Q: The target is a DUF4296 domain-containing protein from Bacteroidota: MSFFKRIFLFLVFFGGTVGAFSQAEKTPKMHDIFLAFIQKKLALNPQESGRMRPLVIRYFNETRKIHQNFTDPLIREQQKIDLKIRYRNLFSPIIGKDRSNRFFAEEQLFRKRVREELRQRKKV
The starting design is a 76-residue minibinder: EEEEEELEELLERANNVDDDDDVFIRMIKIYMRIHAPVIAELEKRFIDDDDSDDSEDDVIDEIMVTLEELEEEEEE

This is the structural model for those sequences.
């Protein structure tokens, strides 16, 4: 049993050279946790997950830039809505229209959990 | 180190386990423990200065990009 698990892990690591080496070089990141979450919630297959990954990372980077570049709360909301519409259009050819809409609801749920954990850190 | 290995194991398990939000909550907790000093600095920067929901969103936005991605390596 453990011998096959080690061979399987090695083959996965070796077969996914670019991604596996990058992951082995660094600790798992928050976007990796989110991608696993969204993969489960939207039932993404490995090909869909792989295509979504660079888009999701870019989406988070652009969301961060909106908050850094705009201080007016209403303008921030406008910019975030525009960004979501653009990325919905980018997601749709990969995962379909229904899952592209659900992506943003699942993202909000994930962000809510992150927020709850931030608040719990202060009490400890 | 040990926490990083647990996080990796949870990530692999998340694809095989039934819908159990506790797994993802645990991964978030471990991530925050691994990066506790940086997250604490983000909280001081954003939340202490303006204790609002928008301040928490700023911290969350930084966390979602991954704190090390911007400091460690610029792919572009």
């Amino acid at each position: 049993m453990s011998f096959f698990k080690r061979i399987f892990l090695f083959l996965v690591f070796f077969g996914g050279t670019v991604g596996a080496f990058s992951q082995a070089e660094k600790t798992p990141k928050m976007h990796d946790i989110f991608l696993a979450f969204i993969q489960k919630k939207l039932a993404l297959n490995p090909q869909e997950s792989g295509r979504m990954r660079p888009l999701v990372i870019r989406y988070f980077n652009e969301t961060r830039k909106i908050h850094q570049n705009f201080t007016d709360p209403l303008i921030r909301e406008q910019q975030k809505i525009d960004l979501k519409i653009r990325y919905r259009n980018l997601f749709s050819p990969i995962i379909g229209k229904d899952r592209s809409n659900r992506f943003f609801a699942e993202e909000q749920l994930f962000r809510k959990r992150v927020r709850e954990e931030l608040r719990q850190r202060k009490k400890v | 180190e040990e926490e990083e290995e647990e996080l990796e194991e949870l990530l692999e398990r998340a694809n095989n386990v039934d819908d159990d939000d506790d797994v993802f909550i645990r991964m978030i907790k471990i991530y925050m423990r691994i990066h506790a000093p940086v997250i604490a600095e983000l909280e001081k920067r954003f939340i202490d200065d303006d204790d609002s929901d928008d301040s928490e969103d700023d911290v969350i936005d930084e966390i979602m990009v991954t704190l090390e991605e911007l400091e460690e390596e610029e792919e572009e």
How does it sit?

A: All structures and binding effects here are computed, not measured. Binder helix 2 lays Phe24, Ile28, Tyr31 and Met32 along a surface including target Met30, Ile33, Phe37, Val114 and Leu118. Helix 4 adds Ile60, Ile63 and Met64, while nearby acidic side chains pair with target Arg64, Arg111, Arg115 and Arg119.

Q: What does Met27Phe + Ile39Val + Glu69Trp + Glu73Tyr do to the binder?

A: Met27 touches target Ile33, Ile39 target Arg121, and Glu73 pairs with target Lys26, while Glu69 makes little contact. The variant scores below the start. Trp69 and Tyr73 reach target Arg64 and Gln68 respectively, but salt bridges to target Lys26 and Arg119 disappear, which may outweigh the gains.

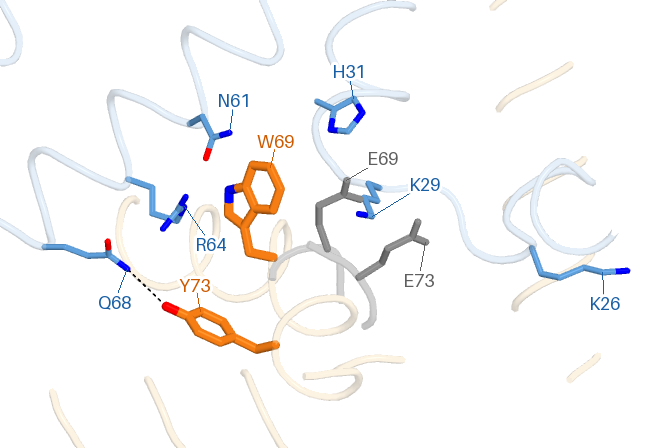
Glu69Trp + Glu73Tyr, with old side chains gray, new ones orange, and target residues including Lys26, Arg64 and Gln68 blue. In every panel, a dashed line is a polar contact in that particular model; the text counts only contacts that most of the models share.

Q: And Val17Asp + Ala36Gly + Glu41Met + Glu72Val?

A: The backbones of Val17 and Ala36 bond to target Lys40 and Arg121, Glu72 touches target Lys26, and Glu41 has no partner. Predicted affinity is essentially unchanged. Gly36 keeps its backbone bond, and the contacts that fade at 17 and 72 seem dispensable.

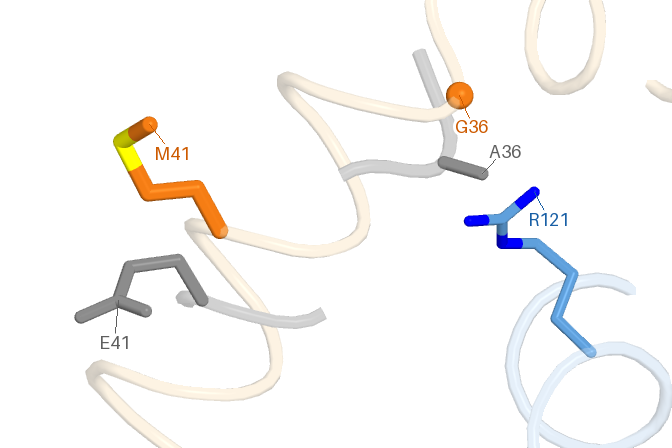
Ala36Gly + Glu41Met, shown with target Arg121.

Q: What about Ile25Ala?

A: Ile25 only grazes target Arg113 and Glu117. The variant scores level with the start. Alanine still brushes target Glu117, suggesting that the larger side chain adds little.

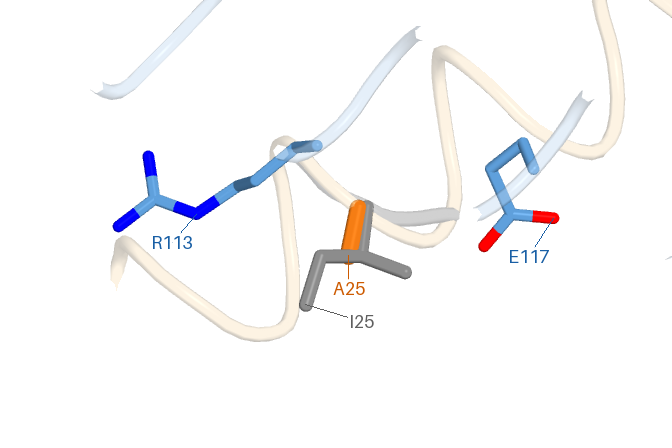
Ile25Ala beside target Arg113 and Glu117.

Q: How does Glu4Ile fare?

A: Glu4 lies just within reach of target Thr27. Predicted binding holds steady. Isoleucine merely skims target Pro28, probably too lightly to bury much hydrophobic surface.

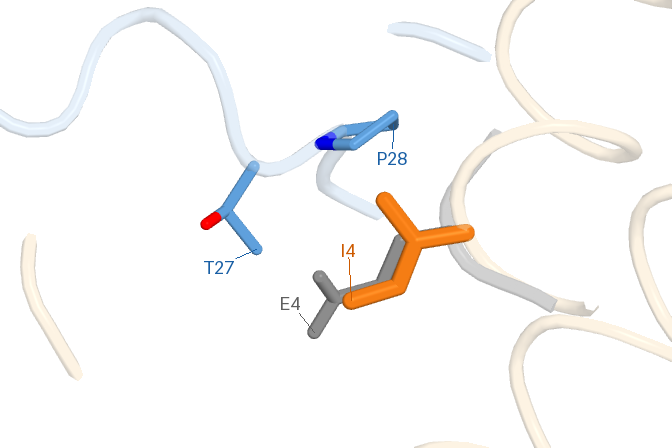
Glu4Ile near target Thr27 and Pro28.

Q: And Glu62Tyr?

A: Glu62 forms a salt bridge with target Arg64. Predicted affinity hardly moves. Tyrosine rests against that arginine and hydrogen-bonds to target Gln68, while binder Ile60 and Ile63 leave target Leu118, so gains and losses may cancel.

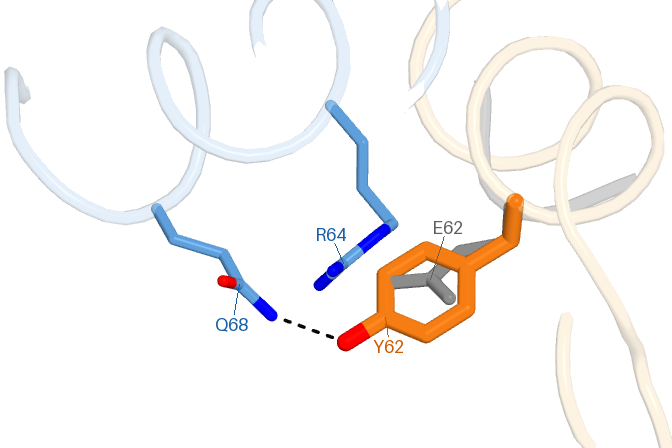
Glu62Tyr with target Arg64 and Gln68.

Q: What happens with Ile39Ala + Val65Phe + Thr66Ile + Glu69Asp?

A: Ile39 meets target Arg121, and Val65 target Phe60, Asn61 and Arg64. Thr66 rests on target Lys29 and His31, which Glu69 grazes. The combination is predicted to weaken binding. Phe65 lies against target Thr63, Arg64 and His67, but the other edited positions largely lose contact, a plausible cost.

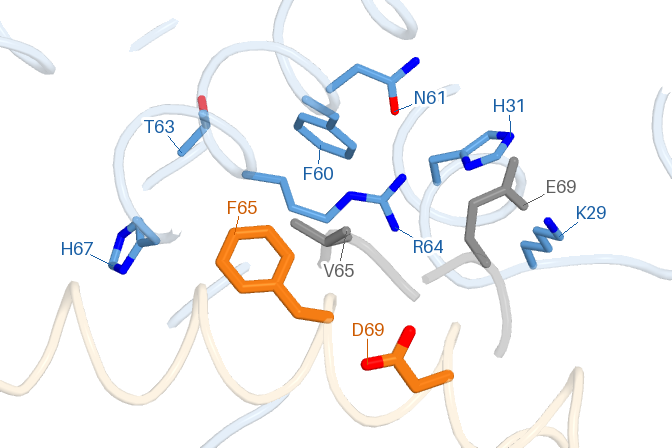
Val65Phe + Glu69Asp with target Phe60, Thr63, Arg64 and His67.

Q: How about Glu8Arg + Ala14Lys + Glu43Asp + Asp58Gln?

A: Glu8 touches target Pro28 and Asp58 hydrogen-bonds to target His67; Ala14 and Glu43 make only glancing contact. The variant scores about the same as the start. Arg8 bonds to the backbone of target Lys26, perhaps offsetting the bond that Gln58 gives up.

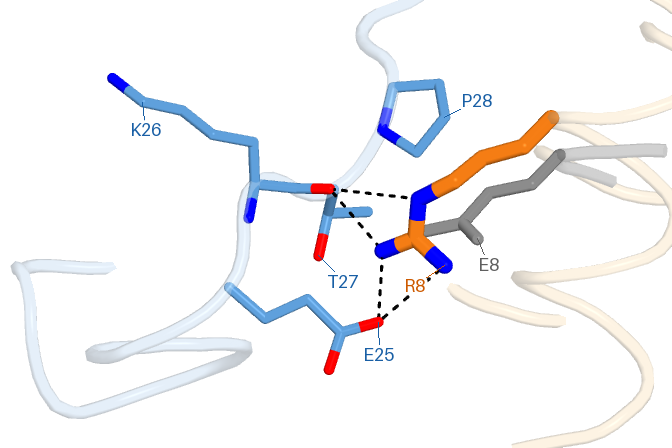
Glu8Arg alongside target Glu25, Lys26, Thr27 and Pro28.

Q: And Glu4Lys + Lys29Met + Ile39Asn + Glu56Asp?

A: Glu4 is peripheral, binder Lys29 touches target Glu117, Ile39 meets target Arg121, and Glu56 pairs with target Arg115 and Arg119. Predicted affinity decreases sharply. No reliable binding arrangement emerges, so contacts cannot explain the drop.

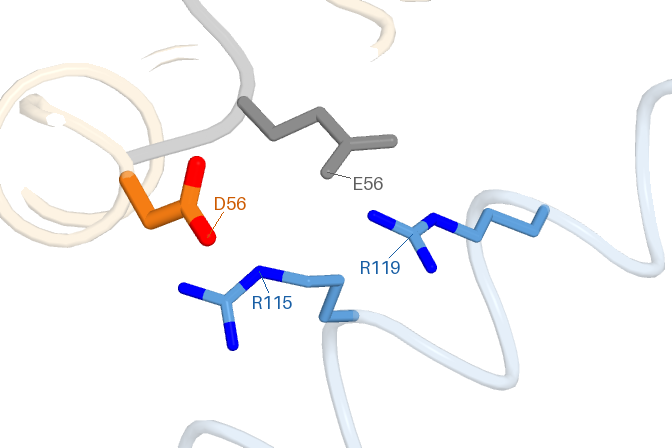
Glu56Asp laid onto the earlier design's pose, with target Arg115 and Arg119.

Q: What does Ile60Thr do?

A: Ile60 lies against target Arg111, Val114, Arg115 and Leu118. The edit is predicted to strengthen binding, and this variant replaces the start as the current lead. Threonine touches target Arg111 and Lys112 and hydrogen-bonds to target Arg115. The binder shifts, bringing its Leu42 and Glu43 onto target Leu118 and its His35 to the backbone of target Pro28. A small polar side chain probably suits these charged surroundings, though the repositioning may matter as much.

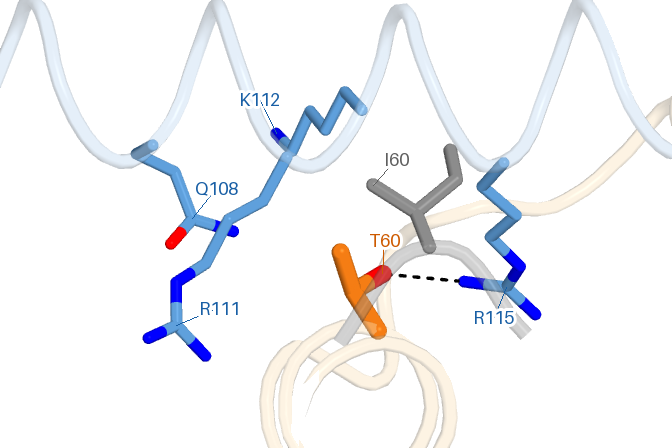
Ile60Thr with target Arg111, Lys112 and Arg115, the old binder laid onto the new pose.

Q: What about Ile28Trp + Ile34Asn + Thr60Ala + Met64Trp?

A: Ile28 touches target Val114 and Glu117, Ile34 grazes target Thr27, Thr60 bonds to target Arg115, and Met64 sits among target Met30, Phe110, Arg111 and Val114. The variant scores far below the current lead. Alanine loses the hydrogen bond, and although both tryptophans find contacts, the pose shifts and binder Phe24 leaves target Ala36 and Phe37. The bulky rings may disturb the fit.

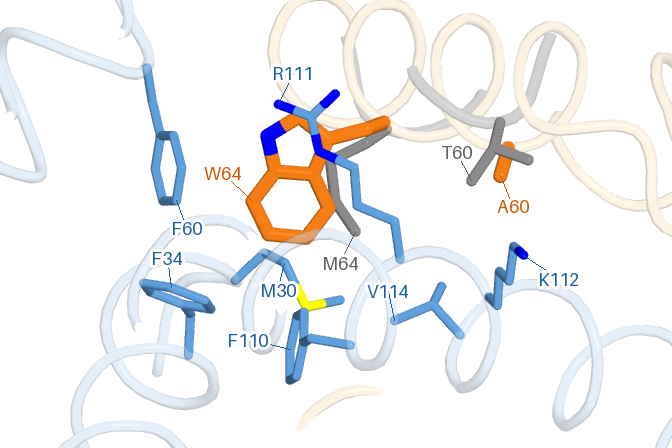
Met64Trp + Thr60Ala with target Met30, Phe60, Phe110 and Arg111.

Q: And Ile39Ala + Ala40Asp + Glu43Ile + Glu69Asp?

A: Ile39 and Glu43 contact target Arg121, Glu43 also touches target Leu118, Ala40 is free, and Glu69 meets target Arg64 and Gln68. This variant is predicted to bind more tightly and becomes the current lead. Asp40 takes over from Glu43 in pairing with target Arg121, Ile43 nestles against target Leu118, Arg121 and Lys122, and Asp69 pairs with target Arg64. Adding hydrophobic contact while preserving charge pairing probably helps, but no edit is isolated. Ile39Ala and Glu69Asp also appear in an earlier, lower-scoring combination, so context seems important.

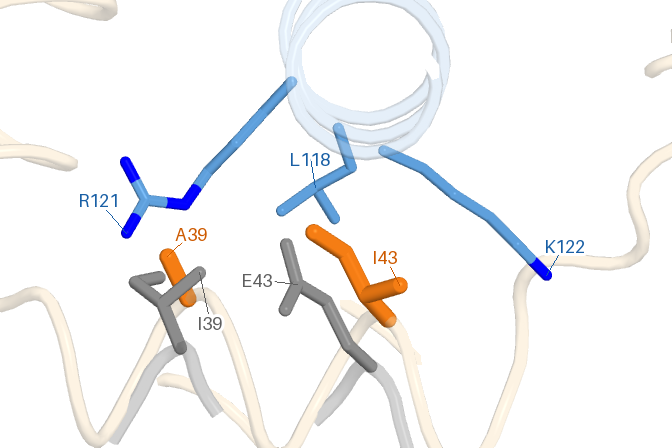
Glu43Ile + Ile39Ala with target Leu118, Arg121 and Lys122.

Q: How does Arg45Lys + Ile47Leu + Met64Phe + Glu75Asp fare?

A: Arg45 has no partner, Ile47 lies on target Leu118, Arg119 and Lys122, Met64 on target Met30, Arg111 and Val114, and Glu75 pairs with target Lys29. Predicted affinity decreases. Leu47 keeps a backbone bond to target Lys122 but no longer rests against it, and binder Asp49 and Asp51 lose salt bridges. A disturbed loop may be responsible.

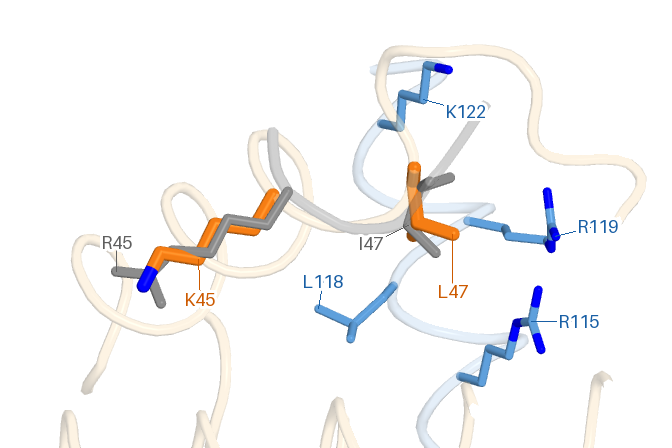
Ile47Leu + Arg45Lys with target Leu118, Arg119 and Lys122.

Q: What happens with Asn15Gln + Ile28Ser + Val59Asp + Glu62Gly?

A: Asn15 bonds to target Gln39, Ile28 covers target Phe110, Val114 and Glu117, Val59 touches target Arg115, and Glu62 engages target His67 and Arg76. The variant is predicted to bind far more weakly. Its placement is too uncertain to interpret, though serine would plausibly cover that largely hydrophobic patch poorly.

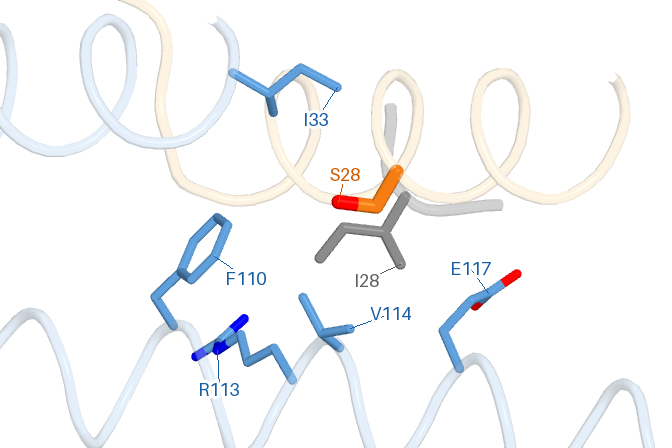
Ile28Ser with target Phe110, Val114 and Glu117.

Q: And Asp19Gln + Asp61Lys + Glu71Pro + Glu75Asp?

A: Asp19 pairs with target Lys41, Asp61 with target Lys80 and Arg111, and Glu75 with target Lys29; Glu71 bonds to the backbone of target Met30. These edits are predicted to weaken binding greatly. The pose shifts, those interactions vanish, and Lys61 sits close to target Arg111. Charge repulsion likely contributes, and proline may distort helix 4.

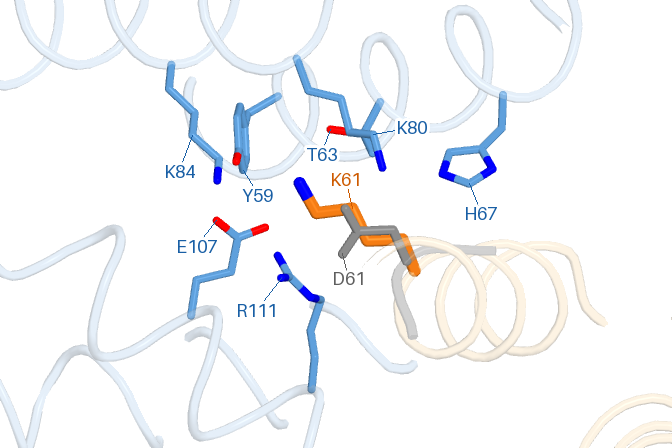
Asp61Lys with target His67, Lys80 and Arg111.

Q: What does Met64Phe do alone?

A: Met64 contacts target Met30, Arg111 and Val114. The variant scores on a par with the current lead and is not kept. Phenylalanine retains those neighbors and adds target Phe110, so either side chain seems to fit. The earlier drop involving Met64Phe therefore probably depends on the accompanying edits.

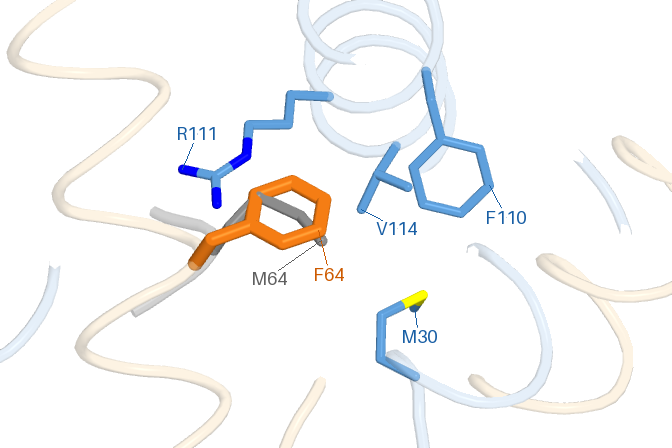
Met64Phe among target Met30, Phe110, Arg111 and Val114.

Q: How about Glu8Lys + Met32Val + Thr60Asn + Glu72Ile?

A: Glu8 is now free, Met32 spans target Glu117, Leu118 and Arg121, Thr60 touches target Arg111 and Lys112 and bonds to target Arg115, and Glu72 pairs with target Arg64. Predicted affinity decreases steeply. Lys8 gains contacts, but Val32 reaches only target Leu118 and Ile72 loses the salt bridge. Asn60 keeps the hydrogen bond without threonine's other contacts. These losses may add up.

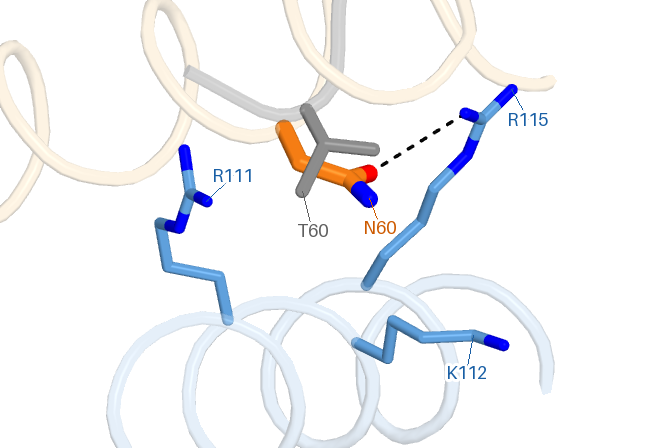
Thr60Asn with target Arg111, Lys112 and Arg115.

Q: And Glu5Val + Asn16Gln + Asp19Asn + Glu71Gln?

A: Glu5 is free, Asn16 grazes target Lys40, Asp19 pairs with target Lys41, and Glu71 engages target Lys29 and Met30. The result scores far below the current lead. None of the new side chains makes substantial contact, and removing negative charge likely reduces attraction to this basic target.

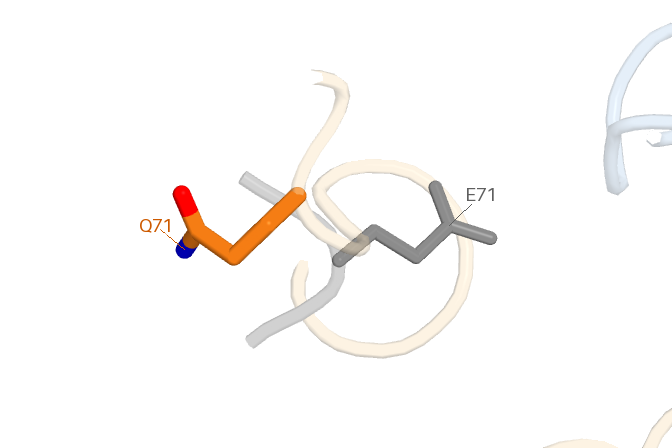
Glu71Gln, with the old binder laid onto the new pose and no target residue close enough to draw.

Q: What about Leu42Trp?

A: Leu42 rests on target Leu118. This single edit is predicted to weaken binding severely. Tryptophan still touches that leucine, but the binder shifts: its His35 loses the bond to target Pro28, and its Ile47 and Asp49 lose theirs to target Lys122. The ring is probably too large for the existing fit.

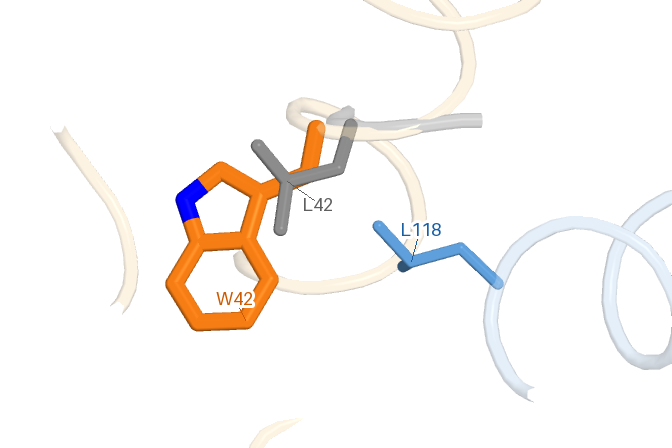
Leu42Trp beside target Leu118.

Q: Which design comes out best overall?

A: The one carrying Ile39Ala + Ala40Asp + Glu43Ile + Ile60Thr + Glu69Asp, which scores far above the start and has a confidently predicted interface. Its sequence is: EEEEEELEELLERANNVDDDDDVFIRMIKIYMRIHAPVADELIKRFIDDDDSDDSEDDVTDEIMVTLEDLEEEEEE

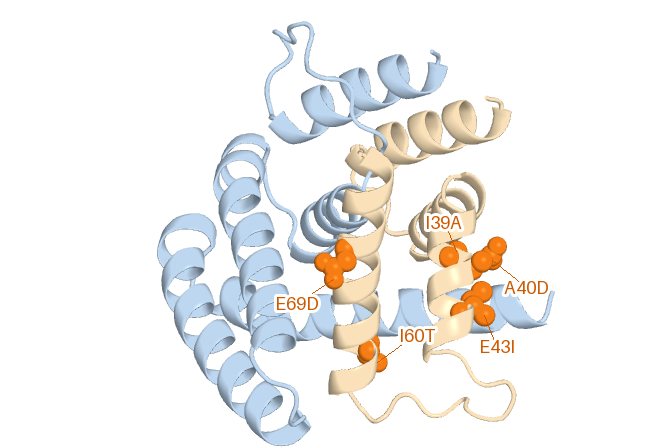
The whole final complex, with the target pale blue, the binder pale orange and side chains that differ from the start as orange spheres.

Q: What does this target want from a binder?

A: The predictions favor a hydrophobic center bordered by acidic side chains. Binder Phe24, Ile28, Tyr31, Met32 and Met64 cover the surface around target Met30, Ile33, Phe37 and Val114, with phenylalanine also tolerated at 64. Aliphatic Leu42, Ile43 and Ile47 gather around target Leu118. Position 60 favors threonine, which bonds to target Arg115 while touching its neighbors. Around the edge, binder Asp19, Asp40, Asp61, Asp69 and Glu72 pair with target lysines and arginines.

The predictions disfavor tryptophan at binder position 42 most clearly. Combined edits also argue, less directly, against tryptophans at 28 and 64, smaller side chains at 28 and 32, and removing or reversing the negative charges at 19, 61 and 71.